Reshaping an antibody against the sulfur carrier subunit of molybdopterin synthase

Our target is the sulfur carrier subunit of molybdopterin synthase from Enterobacterales, a small protein that helps make the molybdenum cofactor. The site is built mostly from helices and loops.

The target sequence: MVKVSLPRQFMSYTDLIGDFESQGTTIQSVLGELVDTYPFLKVQLYNNDRALRNFVNLFVNEQMEVNLSASIPSCSRIKIIVAVAGG

The starting antibody Fv: VH: DVQLQESGPGLVKPSQSLSLTCSVTGYSSTSDDVWSWIRQFPGNKLEWMGYITSKGLEKFNPSLKSRFSITRDTSKNQFFLKLNSVTTEDTATYYCTRIDFSESYGDFWGQGTSVTVSS VL: DIQLTQTTSSLSASLGDRVTISCRASQDIFLTMNWYQQKPDGTVKLLIYYGDELASGVPSRFTASGSGRDYSLAISNLEQEDIATYFCQQILTLPPTFGGGTKLEIK

Structure prediction before any mutation:
Amino acid sequence: MVKVSLPRQFMSYTDLIGDFESQGTTIQSVLGELVDTYPFLKVQLYNNDRALRNFVNLFVNEQMEVNLSASIPSCSRIKIIVAVAGG
Amino acid sequence: DVQLQESGPGLVKPSQSLSLTCSVTGYSSTSDDVWSWIRQFPGNKLEWMGYITSKGLEKFNPSLKSRFSITRDTSKNQFFLKLNSVTTEDTATYYCTRIDFSESYGDFWGQGTSVTVSS
Amino acid sequence: DIQLTQTTSSLSASLGDRVTISCRASQDIFLTMNWYQQKPDGTVKLLIYYGDELASGVPSRFTASGSGRDYSLAISNLEQEDIATYFCQQILTLPPTFGGGTKLEIK
Repeated sequence: MVKVSLPRQFMSYTDLIGDFESQGTTIQSVLGELVDTYPFLKVQLYNNDRALRNFVNLFVNEQMEVNLSASIPSCSRIKIIVAVAGG
Repeated sequence: DVQLQESGPGLVKPSQSLSLTCSVTGYSSTSDDVWSWIRQFPGNKLEWMGYITSKGLEKFNPSLKSRFSITRDTSKNQFFLKLNSVTTEDTATYYCTRIDFSESYGDFWGQGTSVTVSS
Repeated sequence: DIQLTQTTSSLSASLGDRVTISCRASQDIFLTMNWYQQKPDGTVKLLIYYGDELASGVPSRFTASGSGRDYSLAISNLEQEDIATYFCQQILTLPPTFGGGTKLEIK
């Protein structure tokens, strides 16, 4: 199971108490399961071109990741961070 | 394309329940849809009341506490508002909305129905 | 709750003008601002979502910008059909909240 940690700003649109759990094997498939479950997160994560919004950052096992097609181990943690205002 | 129409009583007495129906036509079903109620008070102030997702997740404005509920009948393409224990402060125009998260963020509103709460 | 302030409640302009409607949030909202048009008959349309994305079927003379707390909607080449009240809405947190509206009239 891949675990996804959401920023506090996103939690109000979910019924999660903790992390989201997914059986996806790529970042794209894990995030796909997330937004299928919580439709409002789709607008928060993606622009109209299906790319991550500029203020959204992903860390996979503590390393910043930009390639959504990357395969990830089943024990992985994805951390979603919305950048703090500053620019 | 997608059309929403609110229906229900225009006048409700204080302490009673308000029930409204939203009927949807021209819709192709998706798993990403969100159904909501928004009201507009005299003086133009808009208030989001709550939503239900196609998977049944419900979110409500805390200002409504436990007075407000949404239900839906997918076989009739309808969803419903119930607001209990109304007061004159619930006098408003009530809109139903549907958010389509397909290719672009599509936000569709009904025409609105006026509800007066008065003795 | 996040408060949105539209300090201009009413605005008059001439056909062909460019007008700007402002909205200030009580905290940073990270571009999660929508803009709506409400016609005099009460019909409501989404114009702009997530800061600057044009909704389907909306003319390109509508544009939006902003960051942090401060957001604006611009209408270029003003037309008669633009007589309406314009509302901002934040969707960063529940409950989504709206500004008080700016009524646009054509003189």

Each chain is numbered sequentially. Antibody residues are marked heavy or light, and unmarked ones belong to the target. The site has a hydrophobic patch of Tyr13, Pro39, Phe40 and Val43, polar residues including Gln9, Gln44 and Arg53, and another greasy patch at Phe55 and Val82.

Every structure and every effect on binding here comes from a computer model, not a measurement. Each candidate is made from the working design, the best so far, and compared with it.

1. We begin with heavy Ser102→Ala and light Leu31→Arg. The serine grazes Lys42 and Arg50, while the leucine rests on Phe55. Predicted binding holds steady, and we keep the starting design. Alanine is just as peripheral as serine, and arginine still lies against Phe55, probably because its long aliphatic stem can stand in for leucine.

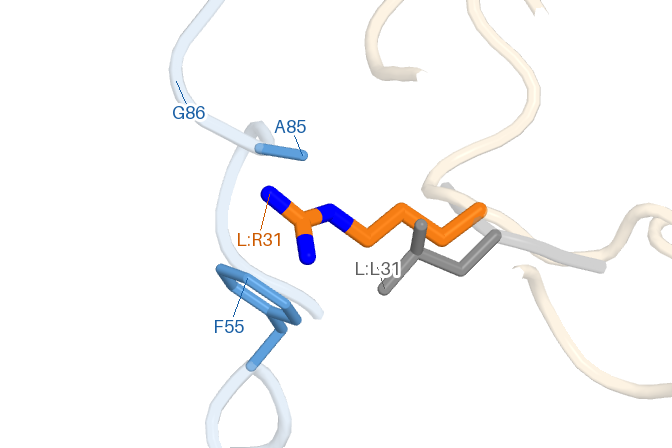
Light Leu31→Arg near Phe55, Ala85 and Gly86, with the old side chain gray, the new one orange and the target's residues blue. In every panel, a dashed line is a polar contact in that particular model; the text goes by what most predictions agree on, which may be fewer bonds.

2. Next come heavy Phe101→Tyr and light Tyr50→Phe. In CDR-H3, the phenylalanine lies against Pro39, Phe40, Lys42 and Val43, with a backbone hydrogen bond to Lys42. In CDR-L2, the tyrosine covers Val43 and Arg53. The predicted effect on binding is unfavorable, so neither stays. The candidate cannot be placed reliably, and we have no contacts to tell us whether adding a hydroxyl or removing one is responsible.

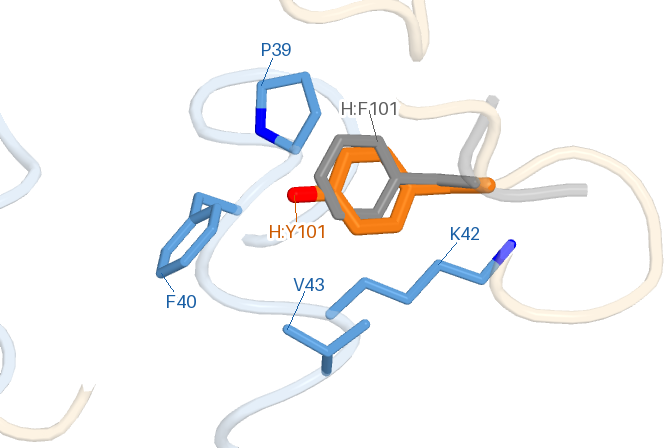
Heavy Phe101→Tyr beside Pro39, Phe40, Lys42 and Val43.

3. Now take heavy Val34→Ala, heavy Tyr51→Trp, light Asp28→Gly and light Ile91→Ser. The valine touches Pro39 and Phe40, the tyrosine touches Tyr13 and Phe40, and the aspartate brushes Ala85. The isoleucine's backbone hydrogen-bonds to Tyr13 and Gln44. Here the mutations lower predicted binding sharply, and all are dropped. No dependable pose emerges. Resizing side chains around Phe40 may spoil the fit, but we cannot single out a cause.

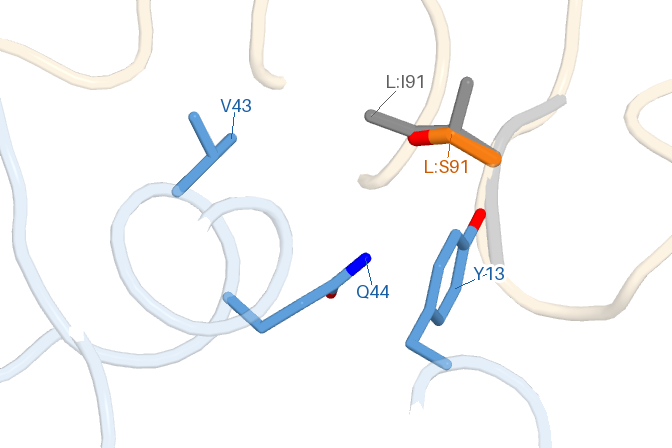
Light Ile91→Ser, laid onto the earlier design's pose, near Tyr13, Val43 and Gln44.

4. This candidate combines heavy Ile99→Thr, heavy Phe101→Leu, light Thr32→Asn and light Thr93→Ile. Both heavy residues sit on Phe40, the phenylalanine also reaching Pro39, Lys42 and Val43. Light Thr32 skims Gln44, and light Thr93 skims Ser12 and Tyr13. The predicted change in binding is a large increase, and this becomes the working design.

Heavy Thr99 has no steady contact, while heavy Leu101 keeps Phe40, Val43 and the backbone bond to Lys42. Light Asn32 hydrogen-bonds to Arg53 and meets Phe55, the backbone of light Leu31 also bonds to Arg53, and light Ile93 leans on Gln9. A better-anchored light chain is a plausible explanation, though the credit belongs to the whole set.

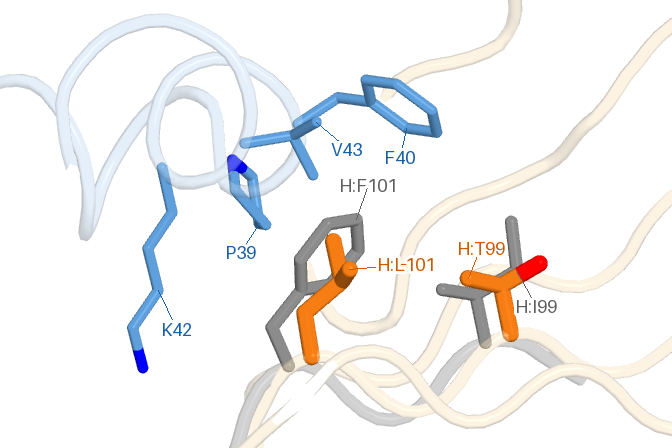
Heavy Phe101→Leu and Ile99→Thr with Pro39, Phe40, Lys42 and Val43.

5. We turn to heavy Ser31→Ile and light Leu92→Ala. The serine hardly reaches Pro39, whereas the leucine presses on Gln9 and bonds to Gln44 through its backbone. Predicted binding deteriorates greatly, and we set the pair aside. The isoleucine finds no steady partner, and the alanine only brushes Gln9, Tyr13 and Gln44. Losing the leucine's contacts with nothing comparable in return may contribute, as may the unpartnered hydrophobic group.

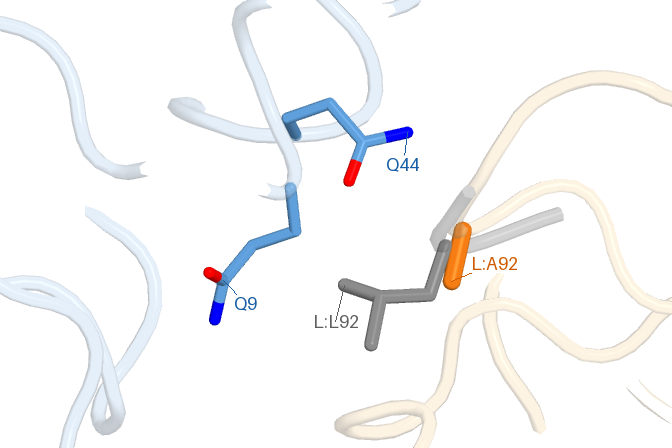
Light Leu92→Ala beside Gln9 and Gln44.

6. Consider heavy Leu101→Asp with light Phe30→Tyr. The leucine sits on Phe40 and Val43, and the phenylalanine spans Phe55, Val82, Ala83 and Val84. The predicted effect is strongly unfavorable, and the working design stands. The pose is too uncertain to read. Both mutations bring polarity to greasy surfaces, and burying aspartate's charge could be especially costly, but neither is tested alone.

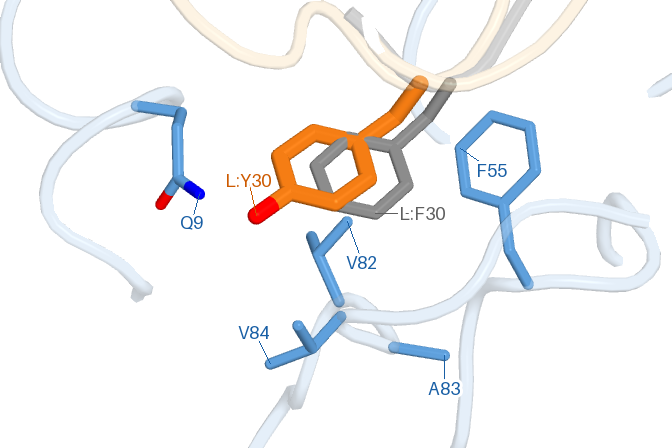
Light Phe30→Tyr among Gln9, Phe55, Val82, Ala83 and Val84.

7. Light Leu92→Ala returns, now with light Pro96→Met, also in CDR-L3. The leucine contacts Gln9 and Gln44, and the proline only just reaches Tyr13. Here the pair raises predicted binding, and both are carried forward. Alanine again makes only glancing contact, but methionine extends onto Tyr13 and Phe40, and heavy Tyr51 and Tyr105 join it on Phe40. Its flexible, nonpolar chain probably fills space between the aromatic rings. Notice that the same alanine fares very differently with a different partner.

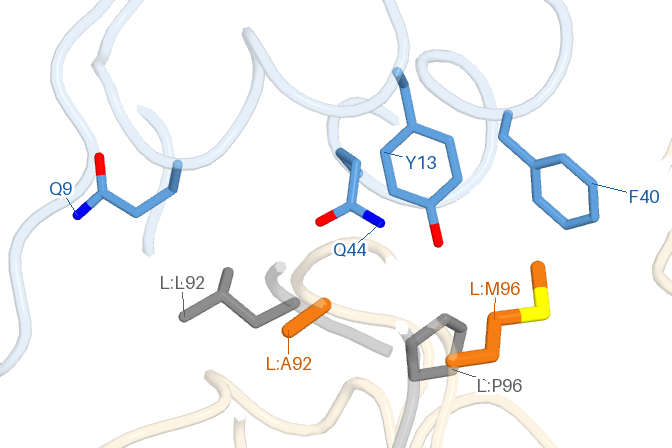
Light Leu92→Ala and Pro96→Met with Gln9, Tyr13, Phe40 and Gln44.

8. Next we have heavy Asp32→Ser and light Ile93→Val. The aspartate forms a salt bridge with Lys42 but lies near the like charge of Asp36, and the isoleucine rests on Gln9. The predicted change in binding is essentially none, so we keep the working design. Serine merely grazes Pro39, and valine still reaches Gln9. Removing an attraction and a repulsion together may roughly cancel out.

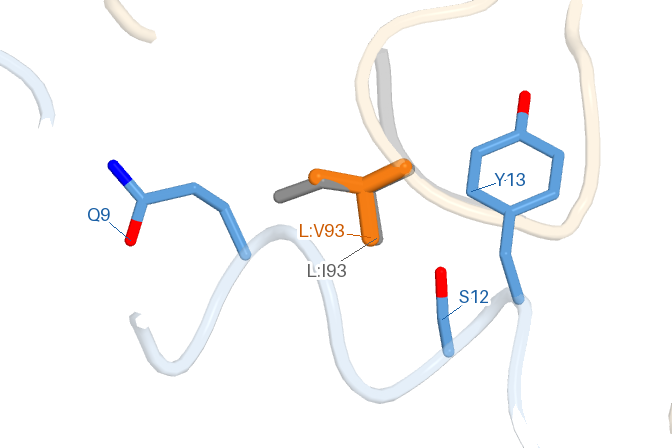
Light Ile93→Val near Gln9, Ser12 and Tyr13.

9. Now for light Asn32→Lys and light Ile91→Leu. The asparagine hydrogen-bonds to Gln44 and Arg53, and the isoleucine's backbone to Tyr13 and Gln44. Predicted binding deteriorates markedly, and both are rejected. Lysine keeps Gln44 but loses Arg53, as do the backbones of light Phe30 and Leu31, while light Leu91 loses its bond to Gln44. A positive charge beside Arg53 plausibly pushes this network apart, although the leucine may share the blame.

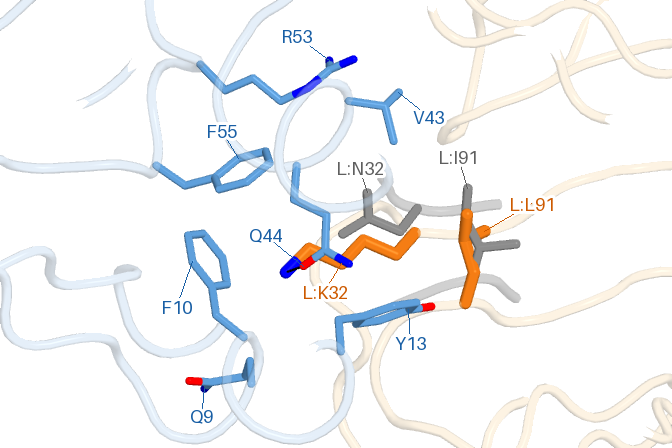
Light Asn32→Lys and Ile91→Leu near Tyr13, Gln44, Arg53 and Phe55.

10. This pair is heavy Ser102→Lys and light Met96→Leu. The serine's backbone bonds to Lys42, and the methionine lies on Tyr13 and Phe40. The predicted effect on binding is unfavorable, and we keep neither. The backbone bond survives, but leucine leaves Phe40 and scarcely meets Tyr13. Heavy Tyr51 also slips off Tyr13, and heavy Tyr105 off Phe40. Branched leucine seems to lack methionine's reach, and a new positive charge near Lys42 may add to the cost.

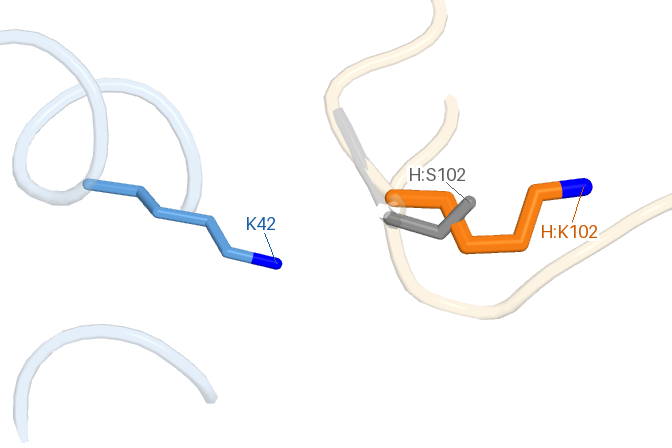
Heavy Ser102→Lys beside Lys42.

11. We stay in CDR-L3 for light Ile93→Ser and light Leu94→Gln. The isoleucine touches Gln9, while the leucine covers Ser12 and Tyr13, with a backbone bond to Ser12. Here the mutations lower predicted binding substantially, and are discarded. Serine trades Gln9 for a hydrogen bond to Ser12, and glutamine preserves the leucine's contacts. Further off, heavy Tyr51 loses Tyr13 and light Leu31 its bond to Arg53. The local contacts hardly explain so large a drop, but lost hydrophobic burial might.

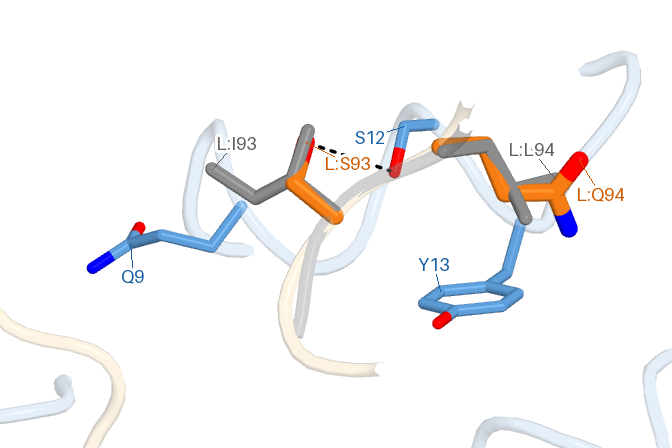
Light Leu94→Gln and Ile93→Ser with Gln9, Ser12 and Tyr13.

12. Take heavy Tyr105→Leu and light Phe30→His. The tyrosine covers Phe40 and Val43, and the phenylalanine covers Phe55, Val82 and Val84. The predicted change in binding is a decrease, so both aromatic residues remain. Leucine only skims Val43, and histidine gives up Val84 while retaining the backbone bond to Arg53. Each smaller side chain covers less hydrophobic surface, which is the likely cost.

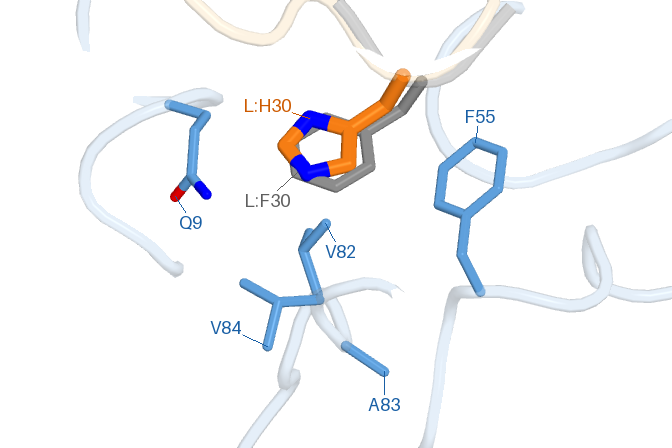
Light Phe30→His among Gln9, Phe55, Val82, Ala83 and Val84.

13. Next are light Tyr50→Gln and light Ala92→Tyr. The tyrosine lies against Val43, Asn47 and Asn48, and the alanine is in faint contact with Gln9, Tyr13 and Gln44. Predicted binding improves, and this is our new working design. Light Gln50 hydrogen-bonds to the backbone of Val43 and Tyr46 and rests on Arg53. Light Tyr92 both leans on Gln9 and hydrogen-bonds to it. The amide seems suited to exposed backbone, and the ring to space that alanine leaves empty.

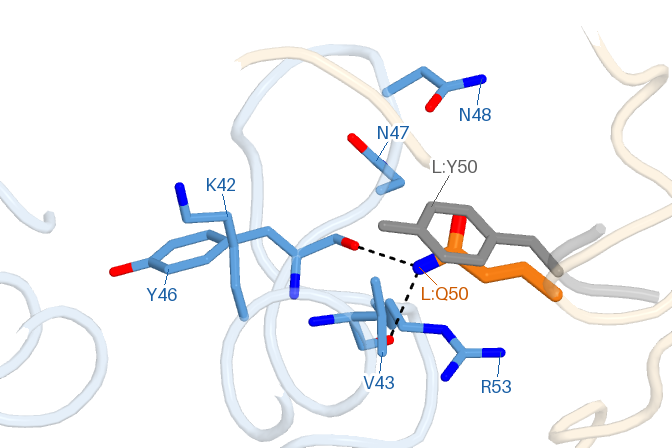
Light Tyr50→Gln with Lys42, Val43, Tyr46, Asn47, Asn48 and Arg53.

14. This candidate carries heavy Ser102→Gly, heavy Tyr105→Trp, light Asn32→Tyr and light Ile91→Gln. The serine brushes Lys42, and the tyrosine covers Phe40 and Val43. The asparagine bonds to Arg53, and the isoleucine's backbone to Tyr13 and Gln44. The predicted effect on binding is neutral, and none is adopted.

Glycine stays peripheral, while tryptophan leaves Phe40 to spread from Lys42 and Val43 to Asn48. Light Tyr32 rests on Arg53 and bonds to the backbone of Gln44. Light Gln91 keeps its backbone bonds, adds a side-chain bond to Gln44 and touches Phe40. However, light Tyr49 stops packing on Asn48, light Glu53 loses its bond there, and heavy Lys55 its bond to Asp36. Gains and losses appear to balance.

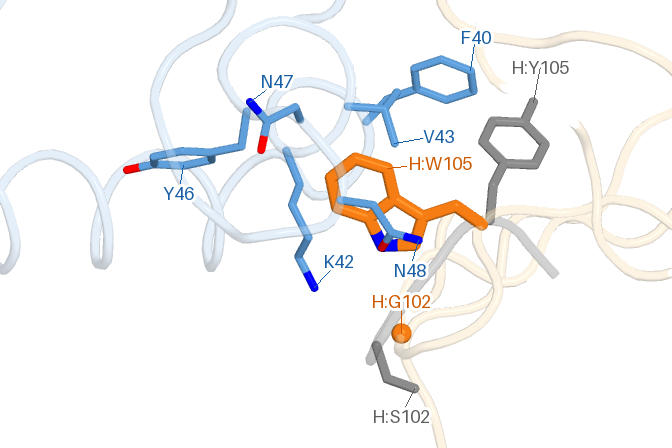
Heavy Tyr105→Trp and Ser102→Gly near Phe40, Lys42, Val43, Tyr46, Asn47 and Asn48.

15. Now consider heavy Thr53→Tyr and heavy Leu101→Gln. Both old residues touch Pro39, and the leucine also contacts Phe40 and Lys42. Here the pair keeps predicted binding steady, and the working design stands. Tyrosine stretches over Asp36, Thr37 and Pro39, bonding to the backbone of Asp36. Glutamine keeps Pro39 and the Lys42 bond, and swaps packing on Phe40 for a hydrogen bond to its backbone. A neutral polar group thus seems tolerable here when it finds a partner.

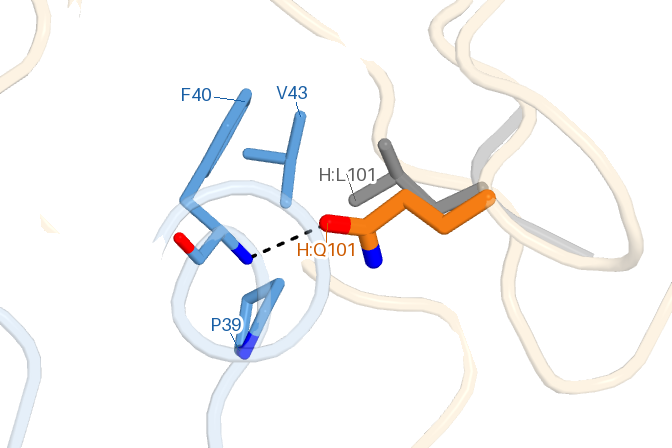
Heavy Leu101→Gln beside Pro39, Phe40 and Val43.

16. We come to light Gln50→Tyr and light Ile93→Val. The glutamine bonds to the backbone of Val43 and Tyr46, and the isoleucine rests on Gln9. The predicted change in binding is a decrease, and neither is kept. Tyrosine settles back against Val43, Asn47 and Asn48 without those bonds, while valine retains Gln9. Since the valine was part of a neutral pair in candidate 8, losing the glutamine is the likelier cause.

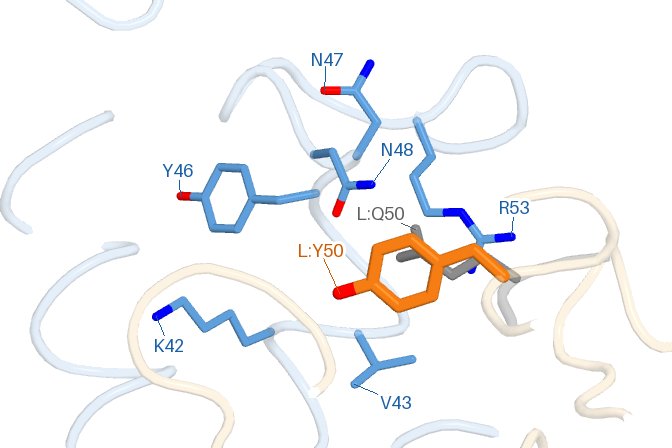
Light Gln50→Tyr with Lys42, Val43, Tyr46, Asn47, Asn48 and Arg53.

The best design overall is candidate 13, with a confidently modelled interface and predicted binding far better than the start. It carries heavy Ile99→Thr and Phe101→Leu, and light Thr32→Asn, Tyr50→Gln, Leu92→Tyr, Thr93→Ile and Pro96→Met.

Its sequence: VH: DVQLQESGPGLVKPSQSLSLTCSVTGYSSTSDDVWSWIRQFPGNKLEWMGYITSKGLEKFNPSLKSRFSITRDTSKNQFFLKLNSVTTEDTATYYCTRTDLSESYGDFWGQGTSVTVSS VL: DIQLTQTTSSLSASLGDRVTISCRASQDIFLNMNWYQQKPDGTVKLLIYQGDELASGVPSRFTASGSGRDYSLAISNLEQEDIATYFCQQIYILPMTFGGGTKLEIK

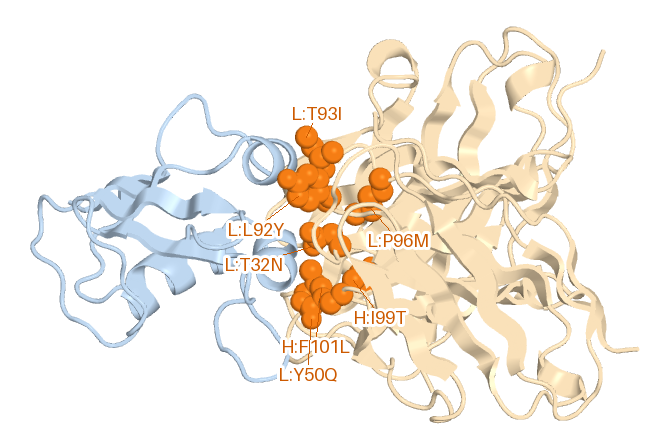
The whole final complex, with the target pale blue, the antibody pale orange and side chains that differ from the start as orange spheres.

So what does this target want? Remembering that the mutations always came in groups, the predictions favor thorough coverage of Tyr13, Pro39, Phe40 and Val43. That means a long, flexible nonpolar side chain at light 96, aromatics at heavy 51 and 105, and an uncharged residue such as leucine at heavy 101. They also favor phenylalanine at light 30 against Phe55 and Val82, and hydrophobic residues at light 93 and 94 along Gln9, Ser12 and Tyr13.

Around that core, they favor neutral hydrogen-bonding groups: glutamine at light 50 for the target's backbone, asparagine at light 32 for Arg53, and tyrosine at light 92 for Gln9. The backbone bonds of light 31, light 91 and heavy 101 look worth preserving. The predictions argue against positive charge next to Arg53, an acid at heavy 101, and smaller side chains that leave either hydrophobic patch uncovered.